Side-chain replacements in a minibinder against a bacterial peptidoglycan-binding protein

The starting design was a 70-residue minibinder that lay against a bacterial peptidoglycan-binding protein mainly through its first helix.

Target: MYVDNNWITVSGDEKEGFIEQVDPIDGKHKATMETTDVAWRSLPFYENIAMIRVKDSSWDPAHLTVYYLVREGQLYRLNGTSPPIHEVNEVAPIKLNEENILDYLRFFCFFVRGEEGPFLIVEDMDNPHLPKDKLDDASLKVIEGVIRPATYEGKNDEGFYMCDGIVYYSNALFIANFAIQPGGMIEMLDDDPVAADLPAKVDAPVS

Starting design: SNEGLTPEQKKIKREFQAQFIKANLDEYIKLLDLDGSESEKIGDFRAFKDEDDNLVFKDEDDDLVLEIKR

Modelled complex:
Amino acid sequence: MYVDNNWITVSGDEKEGFIEQVDPIDGKHKATMETTDVAWRSLPFYENIAMIRVKDSSWDPAHLTVYYLVREGQLYRLNGTSPPIHEVNEVAPIKLNEENILDYLRFFCFFVRGEEGPFLIVEDMDNPHLPKDKLDDASLKVIEGVIRPATYEGKNDEGFYMCDGIVYYSNALFIANFAIQPGGMIEMLDDDPVAADLPAKVDAPVS
Amino acid sequence: SNEGLTPEQKKIKREFQAQFIKANLDEYIKLLDLDGSESEKIGDFRAFKDEDDNLVFKDEDDDLVLEIKR
Repeated sequence: MYVDNNWITVSGDEKEGFIEQVDPIDGKHKATMETTDVAWRSLPFYENIAMIRVKDSSWDPAHLTVYYLVREGQLYRLNGTSPPIHEVNEVAPIKLNEENILDYLRFFCFFVRGEEGPFLIVEDMDNPHLPKDKLDDASLKVIEGVIRPATYEGKNDEGFYMCDGIVYYSNALFIANFAIQPGGMIEMLDDDPVAADLPAKVDAPVS
Repeated sequence: SNEGLTPEQKKIKREFQAQFIKANLDEYIKLLDLDGSESEKIGDFRAFKDEDDNLVFKDEDDDLVLEIKR
């Protein structure tokens, strides 16, 4: 998720200003002009929000990536919990529609973690977070046999967006049904395990 | 649906639902209106407040699934 080329590099005075504004990842790592890569992108469900990606090969682990949402200079760290997202959803505000609802589902489930990692929406075998090098051939065939694109199923009587997706969480896959309110609250209404005891857990690259 | 699930599949399903609720807890709290000491259904769980005002989720077997200290 978010490994594509939609990122715009932040450099020069703008990078320096951002690095000074970022409270260090206290007790972990620091951002510097010399070693840190800072980039931004837009999201289809926000009009006035930038998402900032911060990574530095000197950090431990070297692939550790930190993300922020930014509104009018205010930073909201995507820290694996839902409150930063819900705070931005209220103040942006979020603008959900049929064209962006699945992008929001993918975003929320990627950046919000349970104790065993993200609720990774898996739609094909090319997902960069699918731990293919830790999965045996039998497990890969099971996964390939059950995964499918996420789908928008229409609105319910309350005006909530009804969505389905395949979720890789911990060492299992689930078919999950979601109701998404226009304000961005996501409720999982039902789920069915469709694969279990996989030899790998989904990895959580977000701090 | 729990119909046709093995005991192990039911456990996995329960743990998955609980983790999604916990990860989105602040919004689930806003959905719950427990000021009458009544319980509410969330997924396969029953949610209520205990005598210490902790938010508690129990499954269909009355086993504790989540407890959120006030």

Binder F16 and F20 rested on a hydrophobic patch that included target F119, F174, F178 and M188. Around them, binder K13 and Q17 met target D190 and D191, binder Q19 and K22 engaged target E115, and binder N24 hydrogen-bonded to target S82 and H86. All structures and outcomes here were computed by prediction, and none was measured in an assay. Each mutant was compared with the parent sequence, the best design up to that point. All replacements were in the binder.

(1) With E27Q+I29K+L31Q, predicted affinity stayed about where it was. Q27 traded contact with target H86 for a hydrogen bond to the backbone of target I186, while Q31 lost the leucine's contact with target M185. Position 29 made no lasting contact in either form. Gains and losses may have cancelled, and the parent was retained.

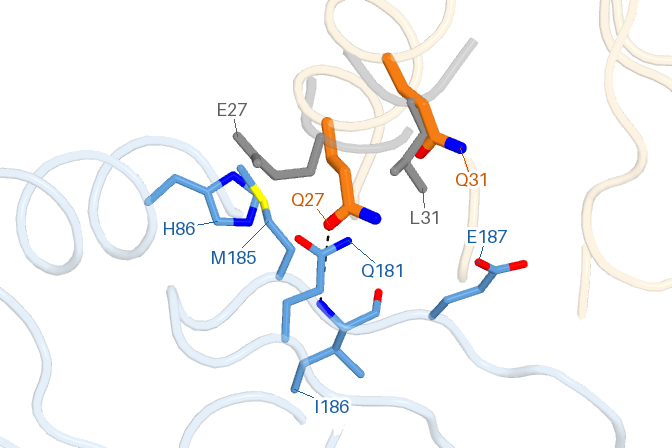
E27Q and L31Q near target H86, M185 and I186, with old side chains in gray, new ones in orange and target residues in blue. Each close-up shows one of several predicted models, with close polar atoms joined by dashes; the description keeps to bonds found in a majority of the models.

(2) Introduced into this binder, Q19I+N24K was a large setback for predicted binding. The mutant could not be placed reliably on the target. In the parent, Q19 had hydrogen-bonded to target E115 and Y169, and N24 to target S82, H86 and I186. Isoleucine has no polar group and lysine cannot mimic a short amide, so either replacement could have been responsible.

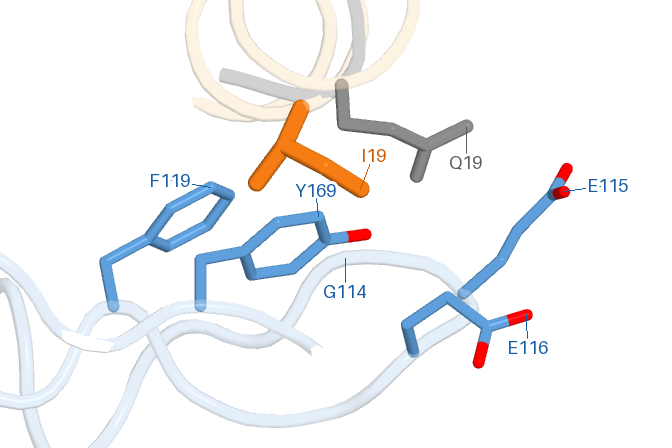
Q19I, laid onto the parent's pose, near target E115, F119 and Y169.

(3) When it carried S1R+E27D, the binder was predicted to track the parent closely. R1 only grazed target D190, to which the serine's backbone had bonded. The shorter D27 gained a hydrogen bond to target H86, but binder A23 and N24 lost theirs to target S82. Neither replacement was kept.

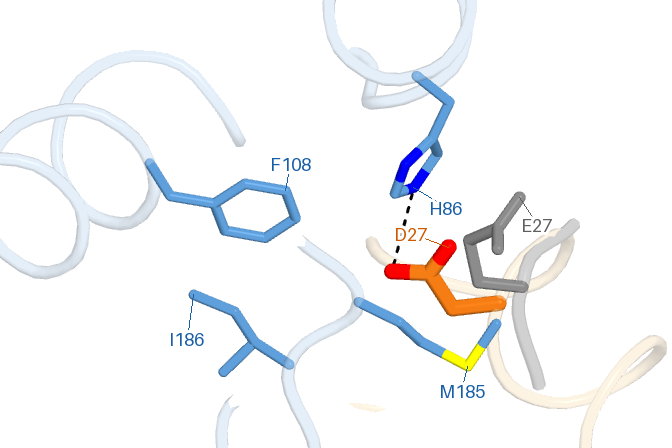
E27D near target H86 and M185.

(4) With F20Q+E27Y+Y28N, computed affinity fell sharply. Q20 still touched target F119 and M188 but no longer reached F108, F178 or I186. Y27 lost target H86 and M185, and N28 made none of the tyrosine's contacts. A polar amide probably filled the hydrophobic site at position 20 poorly, although all three replacements removed contacts.

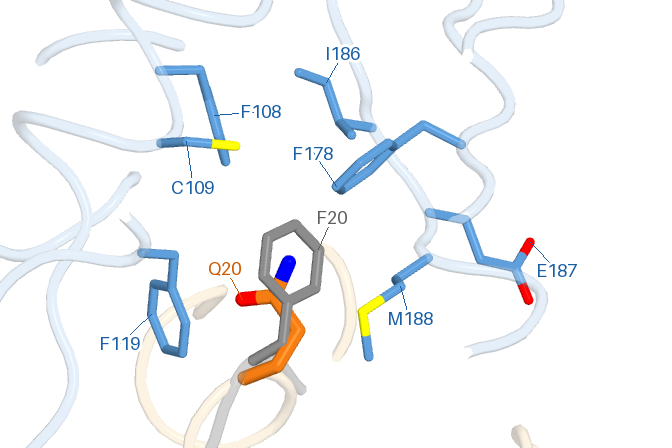
F20Q among target F108, F119, F178, I186 and M188.

(5) F16Y+Q19Y was a major loss for modelled binding and gave no dependable complex. F16 had been surrounded by target F119, V167, Y169, F174 and M188, where an added hydroxyl might have been hard to accommodate. A ring at position 19 might equally have disrupted the bonds to target E115.

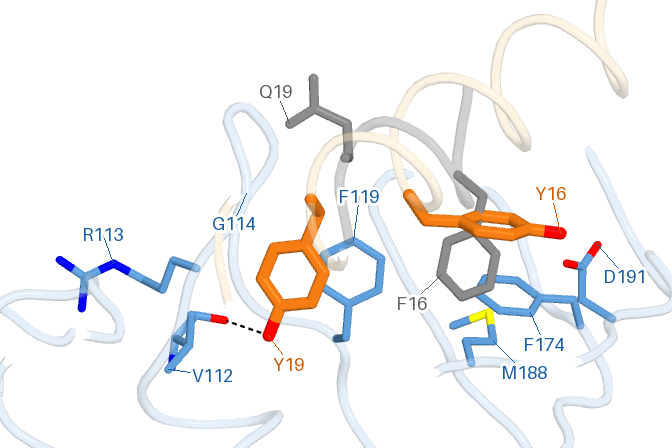
F16Y and Q19Y near target R113, F119, F174 and D191.

(6) With F20L+E27K included, the binder was expected to underperform the parent by a wide margin. Its position on the target was uncertain. Leucine is hydrophobic but may have been too small to span target F108, F119 and F178. The charge reversal beside target H86 could also have contributed.

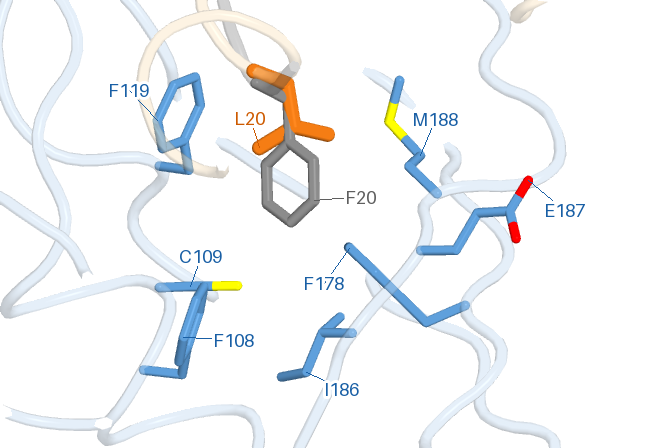
F20L among target F108, F119, F178 and M188.

(7) With S1R+Q17Y+Q19L, predicted affinity fell. R1 preserved the backbone bond to target D190. Y17 exchanged a hydrogen bond to target D191 for contact with M188, and L19 stayed against target F119 and Y169 without bonding to E115 or Y169. Since S1R had appeared in a neutral mutant, the two lost amides were the likelier cause.

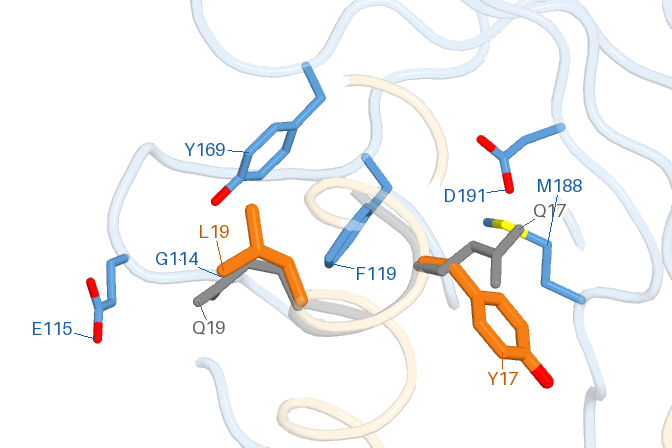
Q19L and Q17Y near target E115, Y169, M188 and D191.

(8) Introduced into this binder, E3K+I68V improved predicted binding. Neither position, one in the N-terminal loop and one in the last strand, had persistent target contacts before or after. Elsewhere, binder Q17 gained contact with target M188 and binder L31 drew away from target M185. These small shifts did not explain the gain. The mutant became the parent sequence.

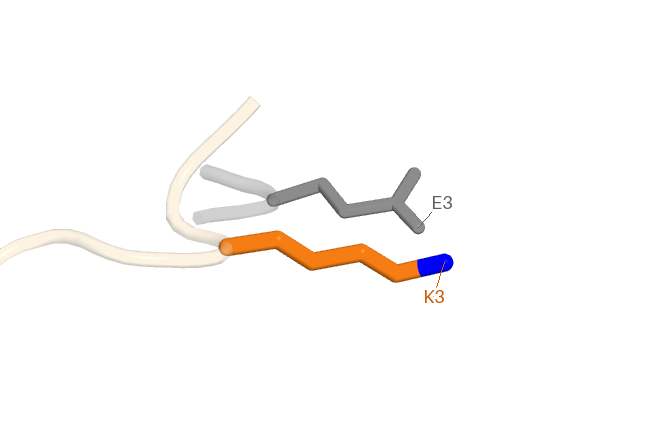
E3K, with no target residue close enough to be drawn.

(9) Carrying Q17N+E27D, the binder was predicted to match the new parent closely. N17 retained the hydrogen bond to target D191 but lost contact with M188, and D27 again bonded to target H86. Both positions appeared to tolerate a shorter side chain of the same chemistry. The parent was unchanged.

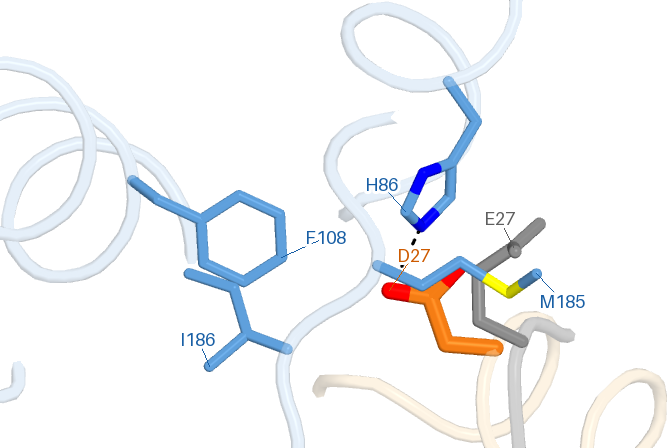
E27D beside target H86, M185 and I186.

(10) With Q19F+F20L+K22F, computed affinity dropped steeply. No reliable binding mode emerged. The replacements removed the amide and the positive charge that had faced target E115, and again reduced the side chain at position 20. Their separate effects could not be resolved.

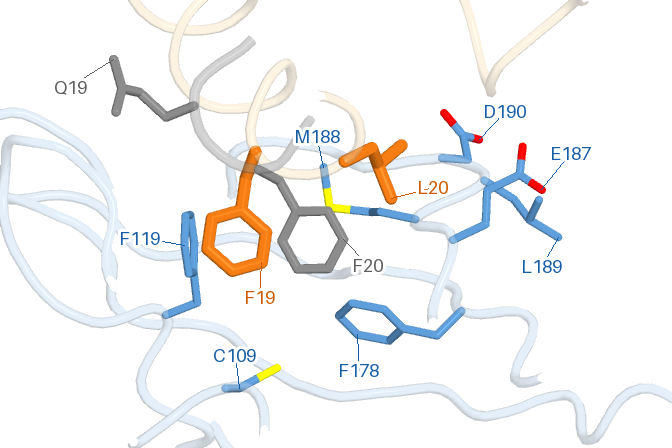
Q19F and F20L, laid onto the parent's pose, near target F119, F178 and M188.

(11) K13R+A18G+L31Q was an improvement for predicted binding. R13 formed a salt bridge with target D190, whereas the lysine in this parent had paired with D192, and it kept the bond to the D191 backbone. Q31 hydrogen-bonded to target Q181 and lay against M185, both of which the leucine had only brushed. Position 18 had no stable contact. Binder Q17 also switched its hydrogen bond from target D191 to the M188 backbone. The new polar contacts plausibly helped, but no replacement was tested alone, and L31Q had also appeared in neutral mutant 1. All three were carried into the parent sequence.

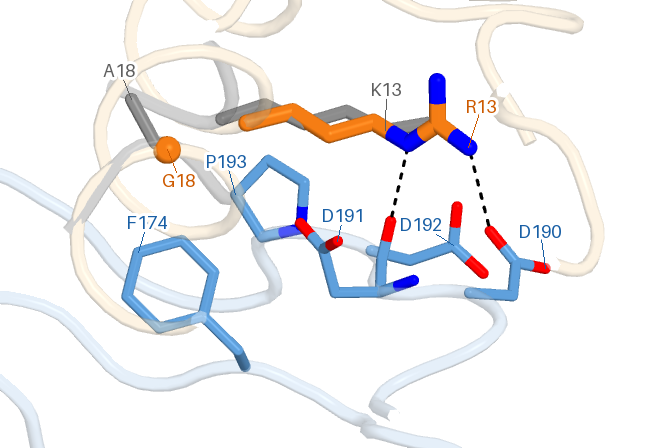
K13R and A18G, with target F174, D190, D191, D192 and P193.

(12) With D35E+R70K included, the binder was expected to perform much like the parent. Both replacements conserved charge at loop positions that did not engage the target, and no contact changed. Neither was adopted.

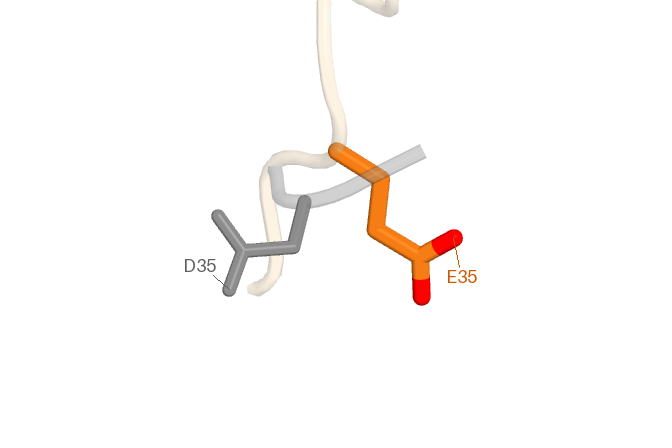
D35E, with no target residue near enough to appear.

(13) With F16K+K22I+I42V, modelled affinity fell markedly. K16 formed a salt bridge with target D191 but lost V167 and M188. I22 gave up the salt bridge to target E115, and V42 scarcely reached target E187. The new ion pair apparently did not make up for these losses, or for placing a charge among aromatic rings.

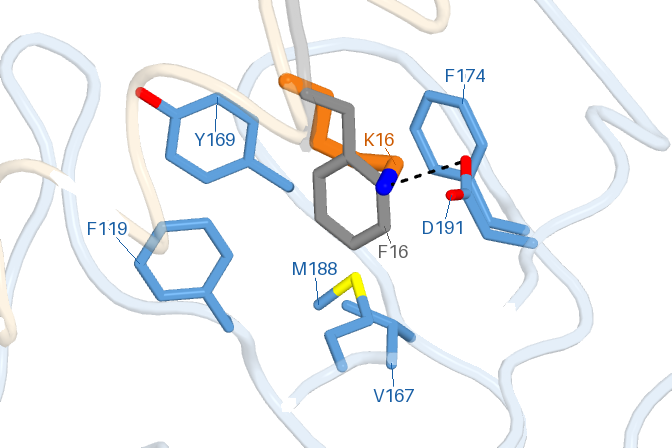
F16K among target F119, V167, F174, M188 and D191.

(14) Introduced into this binder, F16W+A23N was a severe setback for predicted binding. Yet W16 kept the phenylalanine's partners, reached target A176 and hydrogen-bonded to D191. N23 left target F119 and bonded to the R113 backbone. The contacts offered no clear explanation, although either larger side chain may have strained the fit.

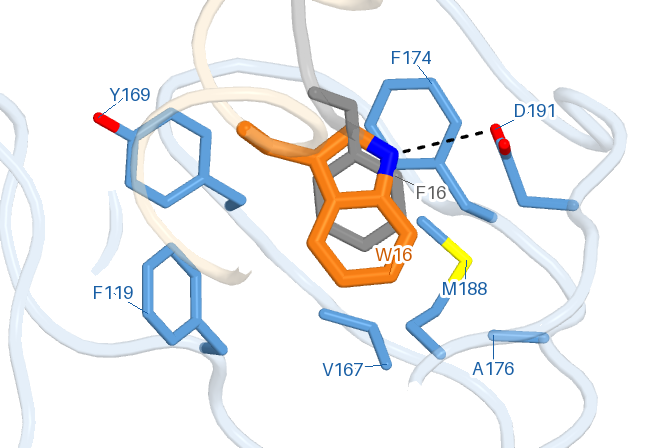
F16W among target F119, Y169, F174, A176 and D191.

(15) When it carried R13Q+E27D+Y28F, the binder was predicted to fall far below the parent. Q13 kept the bond to the target D191 backbone but lost the salt bridge to D190. D27 bonded to target H86, and F28 retained the tyrosine's contacts with target M185 and E187. Binder N24 lost its bonds to target S82 and H86. Because E27D had twice appeared in neutral mutants, the lost charge at position 13 was a reasonable suspect, though the missing hydroxyl at 28 could not be excluded.

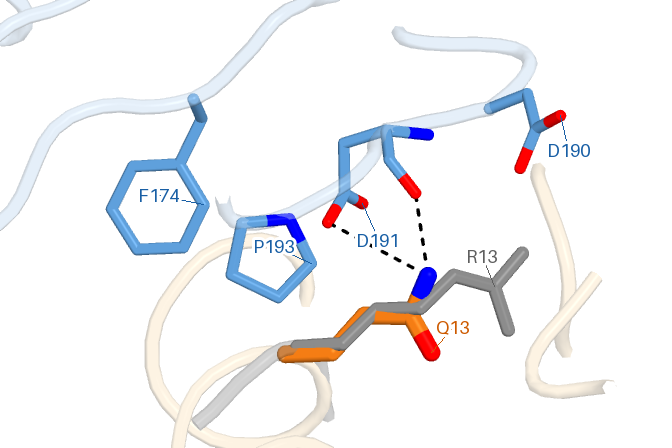
R13Q near target D190, D191 and P193.

The best design overall was mutant 11, which carried E3K+K13R+A18G+L31Q+I68V relative to the start. It was predicted to bind far better than the starting design, with a confidently modelled interface.

Final design: SNKGLTPEQKKIRREFQGQFIKANLDEYIKQLDLDGSESEKIGDFRAFKDEDDNLVFKDEDDDLVLEVKR

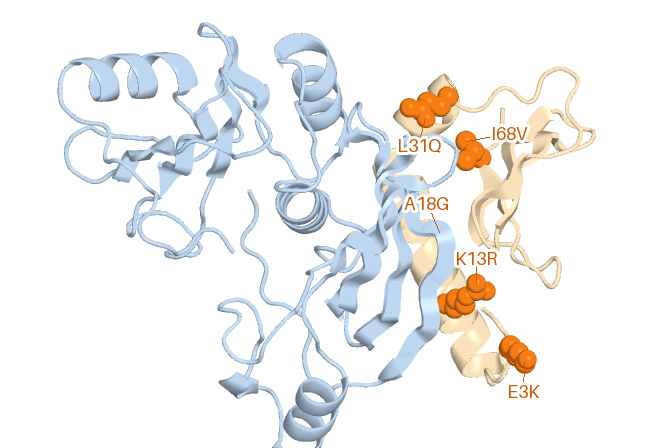
The final complex, with the target in pale blue, the binder in pale orange and side chains that differ from the start as orange spheres.

The predictions favored a helix with phenylalanines at binder positions 16 and 20, covering the hydrophobic patch around target F119 and M188. Around that core they favored a positive charge at 13, arginine in the best design, for target D190; glutamine at 19 and lysine at 22 for target E115; a small residue at 23; asparagine at 24 for target S82 and H86; and tyrosine at 28 against target M185 and E187. Glutamine at 31 could reach target Q181, while position 17 accepted either amide and position 27 accepted glutamate, aspartate or glutamine.

Every mutant that altered F16, Q19 or F20 was predicted to bind worse, although each also carried other replacements. The predictions therefore argued against resizing or adding polarity to the two rings, and against substituting hydrophobic side chains for the polar ones facing target E115, even where a replacement offered extra contacts.